# Design review: a minibinder against a DUF2513 domain-containing protein

The surface covered by the binder consisted of two helical stretches of a DUF2513 domain-containing protein from Gammaproteobacteria. One offered an alanine set among polar and charged side chains. The other, near the C-terminus, displayed a strip of aromatic and aliphatic residues with a serine in it, bordered by lysines and glutamates.

Target sequence: MVVNHDCLKCIISAFVSSDKAELSIQELVQEEEVKKYPIEELKFHLNRLSDERWIVSNRANNPYEMYDSTHPAWSVSNWRMSELASQYWEAVNRIAIWEEFKSKTAGESLKFSLELLKGYSKAWIEKKLNESEM

Starting minibinder, 71 residues: LSNENYTREQVLAYYVYMLRKEARAEGRYITEERYRKALKELNLEELEDMVILQMLATDADVDEFERFVRQ

Structure prediction before any mutation:
């Protein structure tokens, strides 16, 4: 499975739209835009976010545990976004080439995806400057 | 920045300032007129988006923007 930025955006959006500073993963996965994704896709993206420290908890190490069932035991601890997730949210809503971005970053780390987003304006202006010289 | 009432010219002037500062740090000299021509087709919302992306890339903050537009 590779990163689906549509899913990632929905997860981060749940944190951004909340009036609480922190959310449990149990609360997060009940959000309308989040719960439409298959459980395996949610497991994948939550693990990636946690592994790269885009979401963090002071008390839990993992977004869920697998007990002895096919259904994850979602963390009831408080989780919050890190600055990296906030930067992603600020950038991801401001690019014009969403489908190209998703294609270029699907197999990449979240760190690579964020660096590509932050480089968007420079790449765009360099292209425009070169076009005006031609 | 997105929650403030700034003019297109204020945002454009700041964006050109940021781009020229970065270019000089890379040893390049690109005139203000060249940047303004390249950015001519962008509206206020698009320019604000470009400034925010540039601020993220350079760790600039809103205080720098506000100081610039008030001088």
């Amino acid at each position: 499975m590779v990163v689906n930025h549509d899913c990632l955006k929905c997860i981060i959006s749940a944190f951004v739209s909340s009036d609480k500073a922190e959310l449990s993963i149990q609360e997060l996965v009940q959000e309308e835009e989040v719960k439409k994704y298959p459980i395996e896709e949610l497991k994948f993206h939550l693990n990636r976010l946690s592994d790269e420290r885009w979401i963090v908890s002071n008390r839990a190490n993992n977004p869920y545990e697998m007990y002895d069932s096919t259904h994850p035991a979602w963390s009831v601890s408080n989780w919050r976004m890190s600055e990296l997730a906030s930067q992603y949210w600020e950038a991801v809503n401001r690019i014009a080439i969403w489908e190209e971005f998703k294609s270029k970053t699907a197999g990449e780390s979240l760190k690579f995806s964020l660096e590509l987003l932050k480089g968007y304006s420079k790449a765009w202006i360099e292209k425009k400057l070169n076009e005006s010289e031609m | 920045l997105s929650n403030e009432n700034y003019t297109r010219e204020q945002v454009l002037a700041y964006y050109v300032y940021m781009l020229r500062k970065e270019a000089r740090a890379e040893g390049r000299y690109i005139t203000e007129e060249r940047y303004r021509k390249a950015l001519k087709e962008l509206n206020l919302e698009e320019l604000e988006d470009m400034v925010i992306l540039q601020m993220l890339a350079t760790d600039a903050d809103v205080d720098e923007f506000e100081r610039f537009v008030r001088q």

Every structure here was computed, and every verdict on binding came from a prediction about the interface rather than from a measurement.

In the starting model, the binder's first two helices covered the target's Trp124, Ile125 and Leu129, while its third helix reached from the target's Ala91 and Arg94 across to Tyr120 and Ser121. Salt bridges ran to the target's Arg94, Lys122, Glu126, Lys128 and Glu133. Each mutant was made from the best design so far, called the incumbent, and compared with it. All changes were in the binder, and all residues numbered above 71 belong to the target.

## Helices 1 to 3 around the target's Tyr120 and Ser121

Our model suggested that tyrosine in place of Glu26, together with lysine in place of Leu53, severely hindered recognition of the target. Glu26 had formed a salt bridge with the target's Lys122, and Leu53 had rested against Ala91 and Tyr120. The mutant could not be placed reliably on the target. Losing a charge pair and pushing a charge into a nonpolar contact were both plausible causes, and the starting design remained the incumbent.

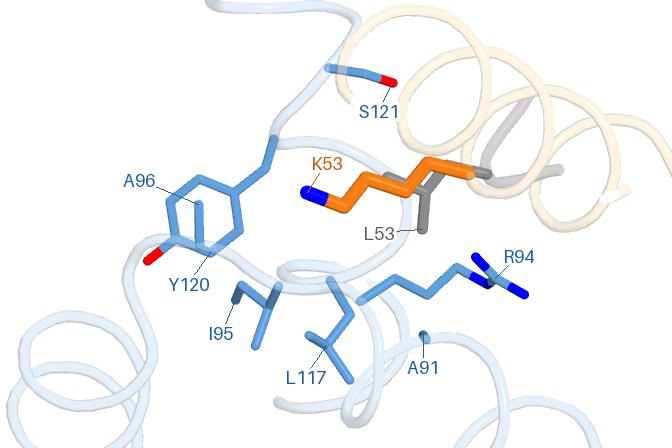
Lysine in place of Leu53 near the target's Ala91, Arg94 and Tyr120, with the old side chain gray, the new one orange and target residues blue. Dashes in these pictures mark polar contacts in a single prediction; the text goes by what most predictions agree on, which may be fewer bonds.

The thing to know about tryptophan in place of Tyr15, with isoleucine in place of Val62, was that the pair strengthened the predicted interaction. Tyr15 had only grazed the target's Ser121 and Ile125, whereas the larger indole lay against Ser121. A backbone hydrogen bond also appeared between the binder's Met50 and that serine. Position 62, in helix 4, made no lasting contact in either form, so the tryptophan was the more visible change, although its effect was not isolated. Both were carried forward.

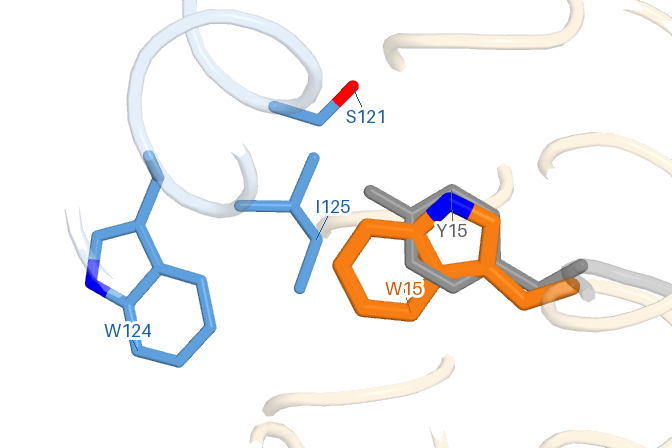
Tryptophan in place of Tyr15, beside the target's Ser121, Trp124 and Ile125.

The mutant with tyrosine in place of Trp15 and lysine in place of Glu66 was predicted to bind far less tightly than the incumbent. The ring at position 15 again merely brushed the target's Ser121 and Ile125, and Met50 lost its backbone hydrogen bond. A looser fit in this setting may have contributed. So may the charge reversal in helix 4, even though position 66 never settled against the target. Neither change was kept.

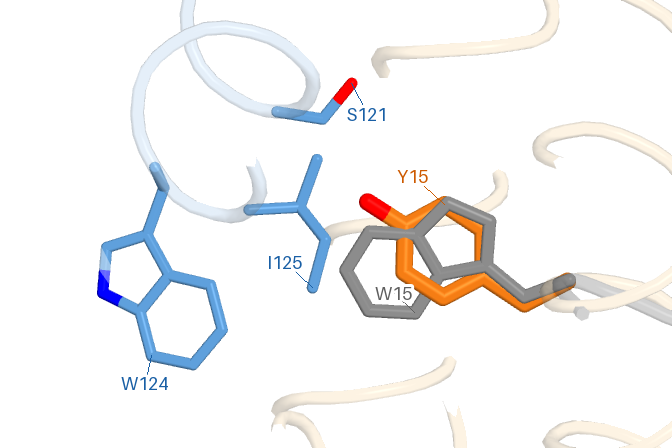
Tyrosine in place of Trp15, with the target's Ser121, Trp124 and Ile125.

Tryptophan in place of Ile52 and glycine in place of Leu56 appeared to leave predicted affinity much lower. Ile52 had leaned on the target's Arg94, and Leu56 on Glu90 and Ala91. No dependable complex emerged, and the mutant was dropped. Glycine removes a packing side chain and tends to destabilize a helix, while tryptophan needs much more room than isoleucine, so either could have unseated helix 3.

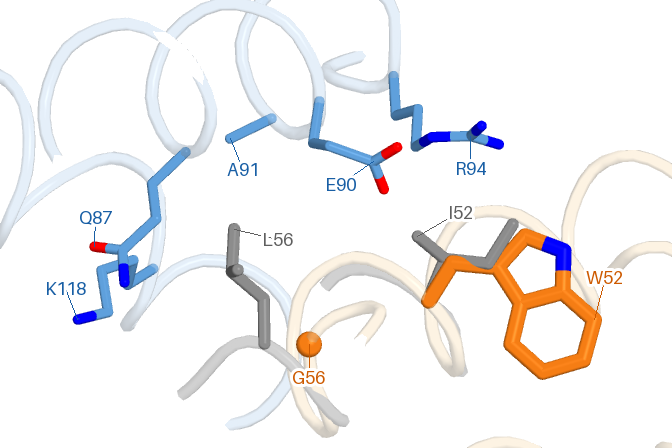
Tryptophan in place of Ile52 and glycine in place of Leu56, laid onto the earlier design's pose near the target's Glu90, Ala91 and Arg94.

Modelling indicated that serine in place of Met50 greatly impaired recognition on its own. The long, flexible methionine had touched the target's Tyr120, Ser121 and Trp124, and without it the binder found no convincing position. Serine was probably too short and too polar to fill the space between the two aromatic residues. Met50 stayed.

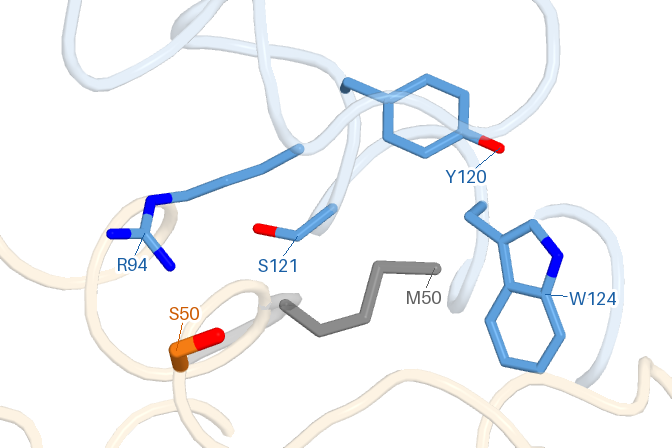
Serine in place of Met50, superimposed on the earlier pose beside the target's Tyr120, Ser121 and Trp124.

What mattered about tyrosine in place of Trp15, this time with alanine in place of Leu39, was that the modelled interaction became stronger. Leu39 had lain against the target's Trp124 and Ile125, while alanine scarcely reached Ile125. Yet the binder's Ala38 gained contact with Ile125 and Leu129, Glu41 met Trp124, and Tyr15 now hydrogen-bonded to Ser121, including its backbone. Trimming the leucine may have let helix 2 settle closer and brought the tyrosine hydroxyl within reach. Since the same reversion had fared badly alongside Lys66, the accompanying change evidently mattered. This mutant became the incumbent.

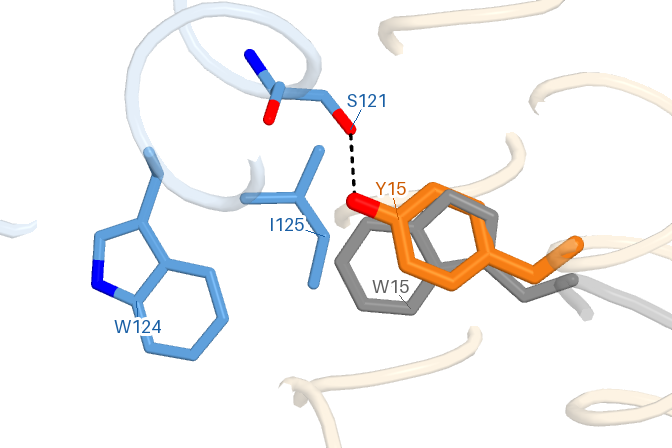
Tyrosine in place of Trp15, shown against the target's Ser121, Trp124 and Ile125.

## The Lys122 edge and positions outside the interface

The mutant with glycine in place of Glu22 was computed to bind more tightly than the incumbent. Glu22, in helix 1, had lain along the target's Lys122 and formed a salt bridge with it, whereas glycine made no lasting contact. The contacts did not explain the gain, though the bridge may have been dispensable because Glu26 paired with the same lysine. Gly22 was carried forward.

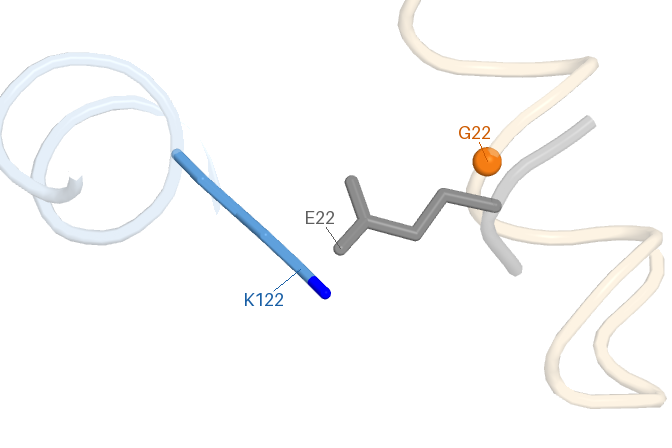
Glycine in place of Glu22, next to the target's Lys122.

Valine in place of Thr58 seemed to leave predicted affinity where it was. The change exchanged a hydroxyl for a methyl group on a side chain of similar shape. Although it sat in helix 3, neither residue engaged the target consistently, and the incumbent stood.

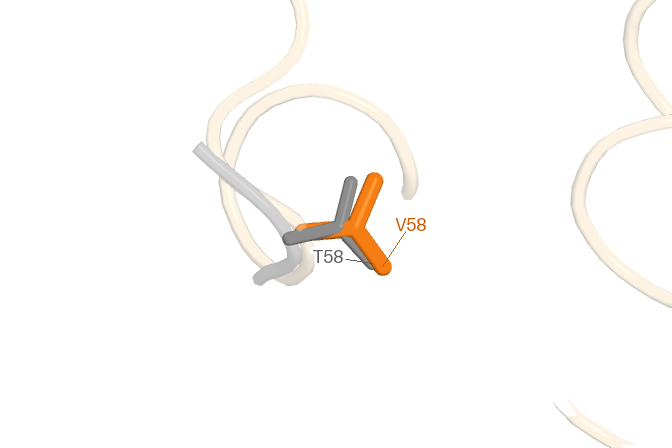
Valine in place of Thr58, with no target residue close enough to draw.

Our model suggested that aspartate in place of Asn3 hindered recognition. This loop position near the binder's N-terminus had no stable contact before or after, so the interface offered no explanation for the cost of the added negative charge. Asn3 was retained.

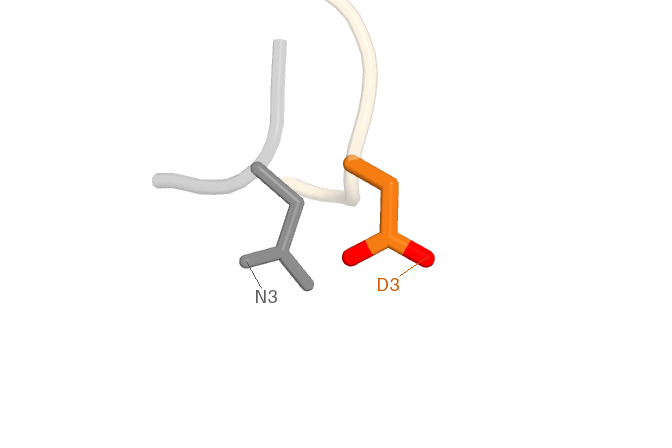
Aspartate in place of Asn3, with no target residue in drawing range.

The point about aspartate in place of Glu64 was that it left the predicted interaction essentially alone. The side chain lost a methylene but kept its charge, at a helix 4 position that held no contact with the target in either form. The change was not adopted.

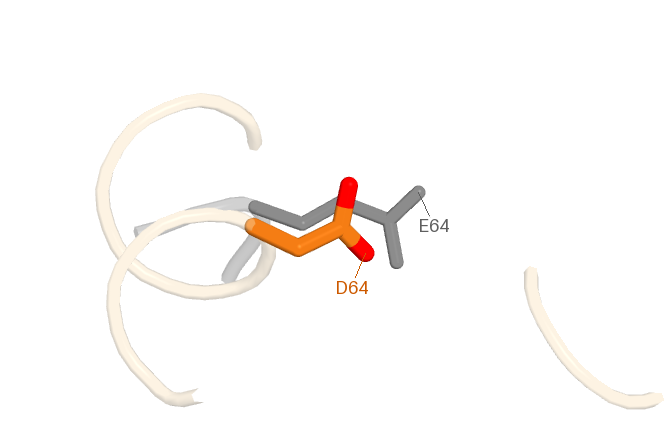
Aspartate in place of Glu64, with no target residue near enough to show.

The mutant combining glutamate in place of Gly22 with aspartate in place of Glu64 was predicted to bind about as tightly as the incumbent. Glu22 recovered its packing and salt bridge with the target's Lys122, while position 64 stayed out of the interface. Elsewhere, the binder's Arg34 gave up its contact and charge pair with Glu133 and touched Met134 instead. Restoring the bridge thus brought no net benefit, but the tie also cautioned against treating glutamate here as harmful in itself. The incumbent kept Gly22 and Glu64.

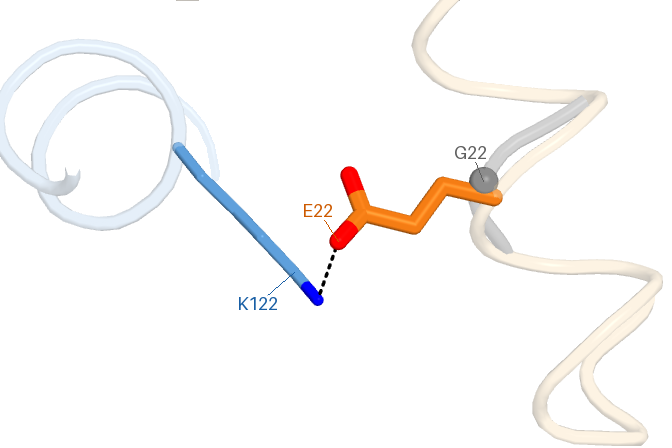
Glutamate in place of Gly22, beside the target's Lys122.

## The charged rim and the Trp124 to Leu129 strip

Proline in place of Glu26 and threonine in place of Ile52 appeared to leave computed affinity lower. The salt bridge from position 26 to the target's Lys122 vanished, as did the neighbouring one between the binder's Arg28 and Glu126. Thr52 still lay against Arg94, and Arg34 gained a hydrogen bond to the backbone of Leu129. Proline may have distorted the end of helix 1 and the following loop, though the smaller, more polar threonine could have shared the blame. Both changes were discarded.

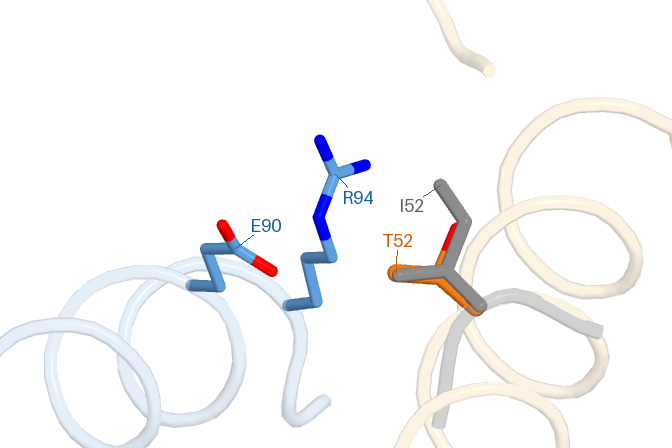
Threonine in place of Ile52, near the target's Glu90 and Arg94.

The model indicated that glycine in place of Arg28, with lysine in place of Arg34, badly hindered recognition. Arg28 had paired with the target's Glu126, while Arg34 had lain across Leu129 and Glu133 and formed a salt bridge with the latter. The mutant had no trustworthy bound arrangement and was set aside. Glycine removed a charge and probably loosened the loop, and lysine kept its charge but lacked arginine's broad hydrogen-bonding group. The two effects could not be separated.

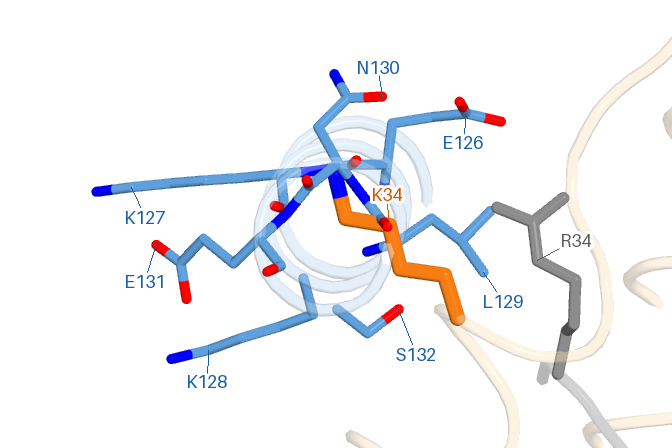
Lysine in place of Arg34, laid onto the earlier pose near the target's Glu126, Leu129 and Ser132.

The thing to know about isoleucine in place of Ala38 and arginine in place of Gln54 was that they sharply weakened the predicted interaction. Ala38 had fitted against the target's Ile125, Lys128 and Leu129, while Gln54 had only skimmed Ser121 and Lys122. With the mutant's placement uncertain, any cause was an inference: a branched side chain might have wedged helix 2 away, or arginine might have been repelled by Lys122. The incumbent was unchanged.

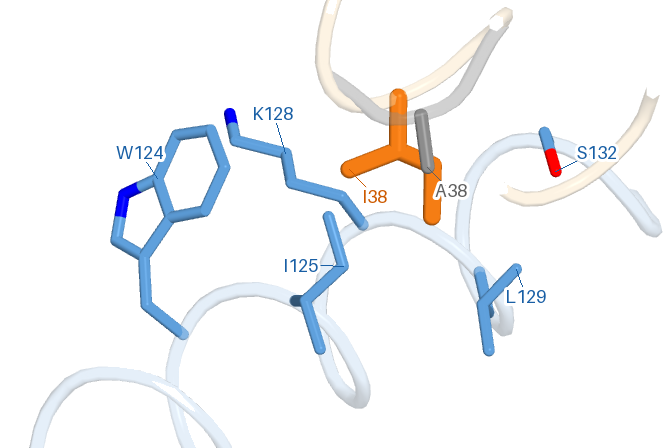
Isoleucine in place of Ala38, overlaid on the earlier pose among the target's Ile125, Lys128 and Leu129.

The mutant with leucine in place of Tyr15 and tryptophan in place of Glu41 was expected to bind far less tightly than the incumbent. Tyr15 had hydrogen-bonded to the target's Ser121, and Glu41 had rested on Trp124 while pairing with Lys128. Neither replacement could supply those polar interactions, which may be why the extra hydrophobic surface produced no credible complex. The pair was rejected.

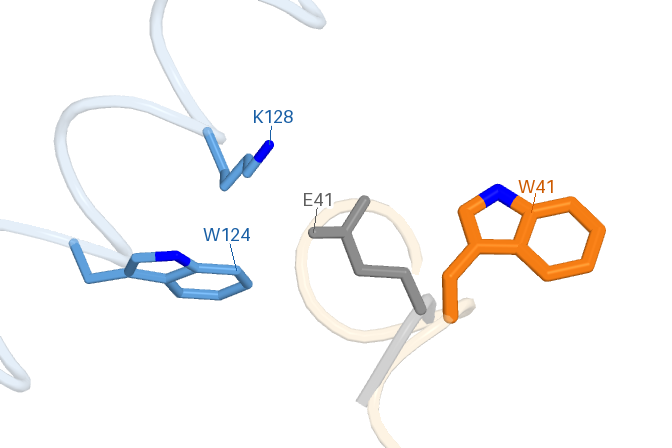
Tryptophan in place of Glu41, set onto the earlier pose beside the target's Trp124 and Lys128.

## Around the target's Arg94 and Ile125, and the binder's connecting loop

Methionine in place of Leu19 and tyrosine in place of Asp49 seemed to leave modelled affinity far lower. Leu19 had covered the target's Ile125, and Asp49 had both touched Arg94 and formed a salt bridge with it. The model could not position this mutant with confidence, and it was not kept. Exchanging a small acid for a bulky neutral ring was the more drastic chemistry, but a cost from the more flexible methionine could not be excluded.

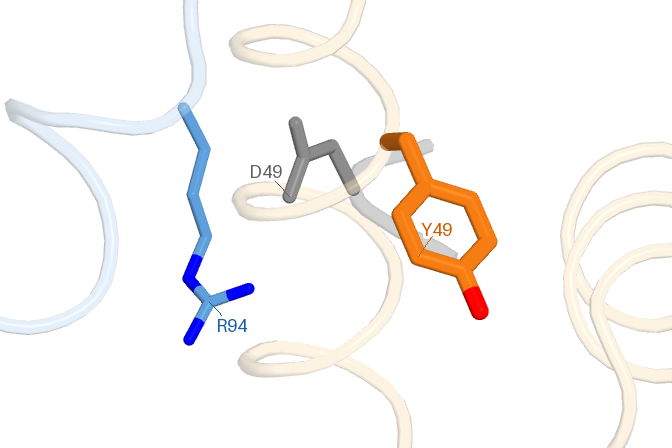
Tyrosine in place of Asp49, laid onto the earlier pose next to the target's Arg94.

Our model suggested that serine in place of Thr31 did not appreciably affect recognition. This residue, in the loop between helices 1 and 2, kept its hydroxyl and lost a methyl group. Unlike its neighbour Ile30, it had no persistent target contact in either form. Thr31 remained.

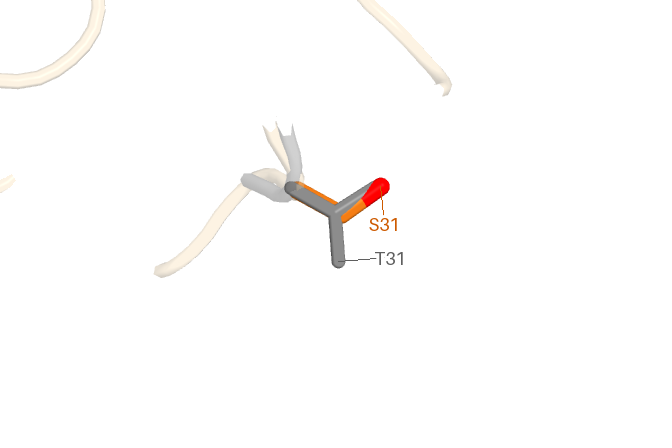
Serine in place of Thr31, with no target residue close enough to appear.

The point about isoleucine in place of Leu53 was that it strengthened the predicted interaction. In the incumbent, leucine had contacted the target's Ala91, Arg94 and Tyr120. Isoleucine kept those partners and added Lys118 and Ser121. Because the two side chains are equal in size and both nonpolar, the gain probably came from shape, with branching nearer the backbone better suiting the space between the target's helices. Ile53 was adopted.

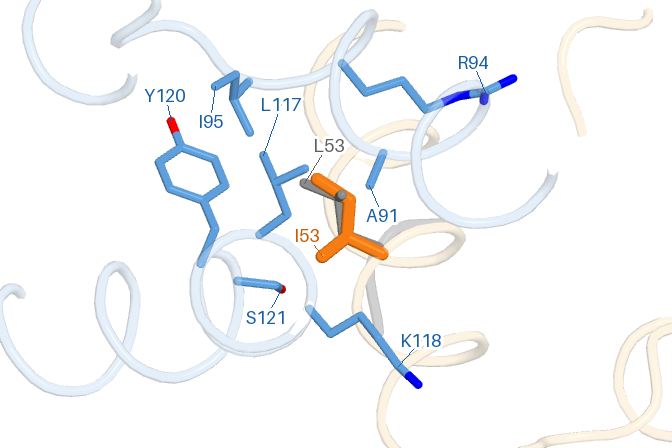
Isoleucine in place of Leu53, among the target's Ala91, Arg94, Lys118, Tyr120 and Ser121.

## The interface as a whole

The Ile53 mutant was the best design overall, with a confidently modelled interface and predicted binding far better than at the start. It carried glycine in place of Glu22, alanine in place of Leu39, isoleucine in place of Leu53 and isoleucine in place of Val62. Position 15 had returned to tyrosine.

Final sequence: LSNENYTREQVLAYYVYMLRKGARAEGRYITEERYRKAAKELNLEELEDMVIIQMLATDADIDEFERFVRQ

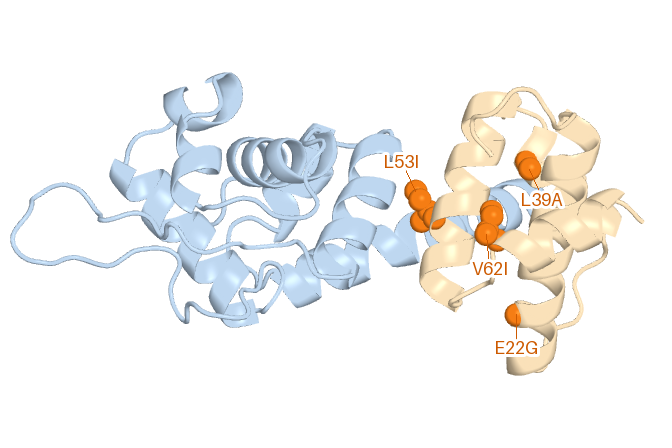
The whole final complex, with the target pale blue, the binder pale orange and the side chains that differ from the start as orange spheres.

The predictions favored a nonpolar centre on helix 3, with a long side chain at position 50 against the target's Tyr120 and Trp124, and isoleucine at 53 between Ala91 and Tyr120. Single changes supported both, and Ile52 and Leu56 extended that patch. Paired changes, and therefore less certain evidence, favored alanines at 38 and 39 over the target's Ile125, together with a tyrosine at 15 able to hydrogen-bond to Ser121. Leu19, Ile30, Tyr35 and Leu42 covered the rest of the hydrophobic strip.

Around the rim, the favored design presented acids at 26, 41 and 49 to the target's Lys122, Lys128 and Arg94, and arginines at 28 and 34 to Glu126 and Glu133. A further acid at 22 was unnecessary, and conservative changes at 31, 58 and 64 gained nothing. The predictions argued directly against serine at 50 and aspartate at 3. From paired changes, they also discouraged a charge at 53, bulk at 38, glycine at 56, proline at 26 and the removal of the remaining salt bridges.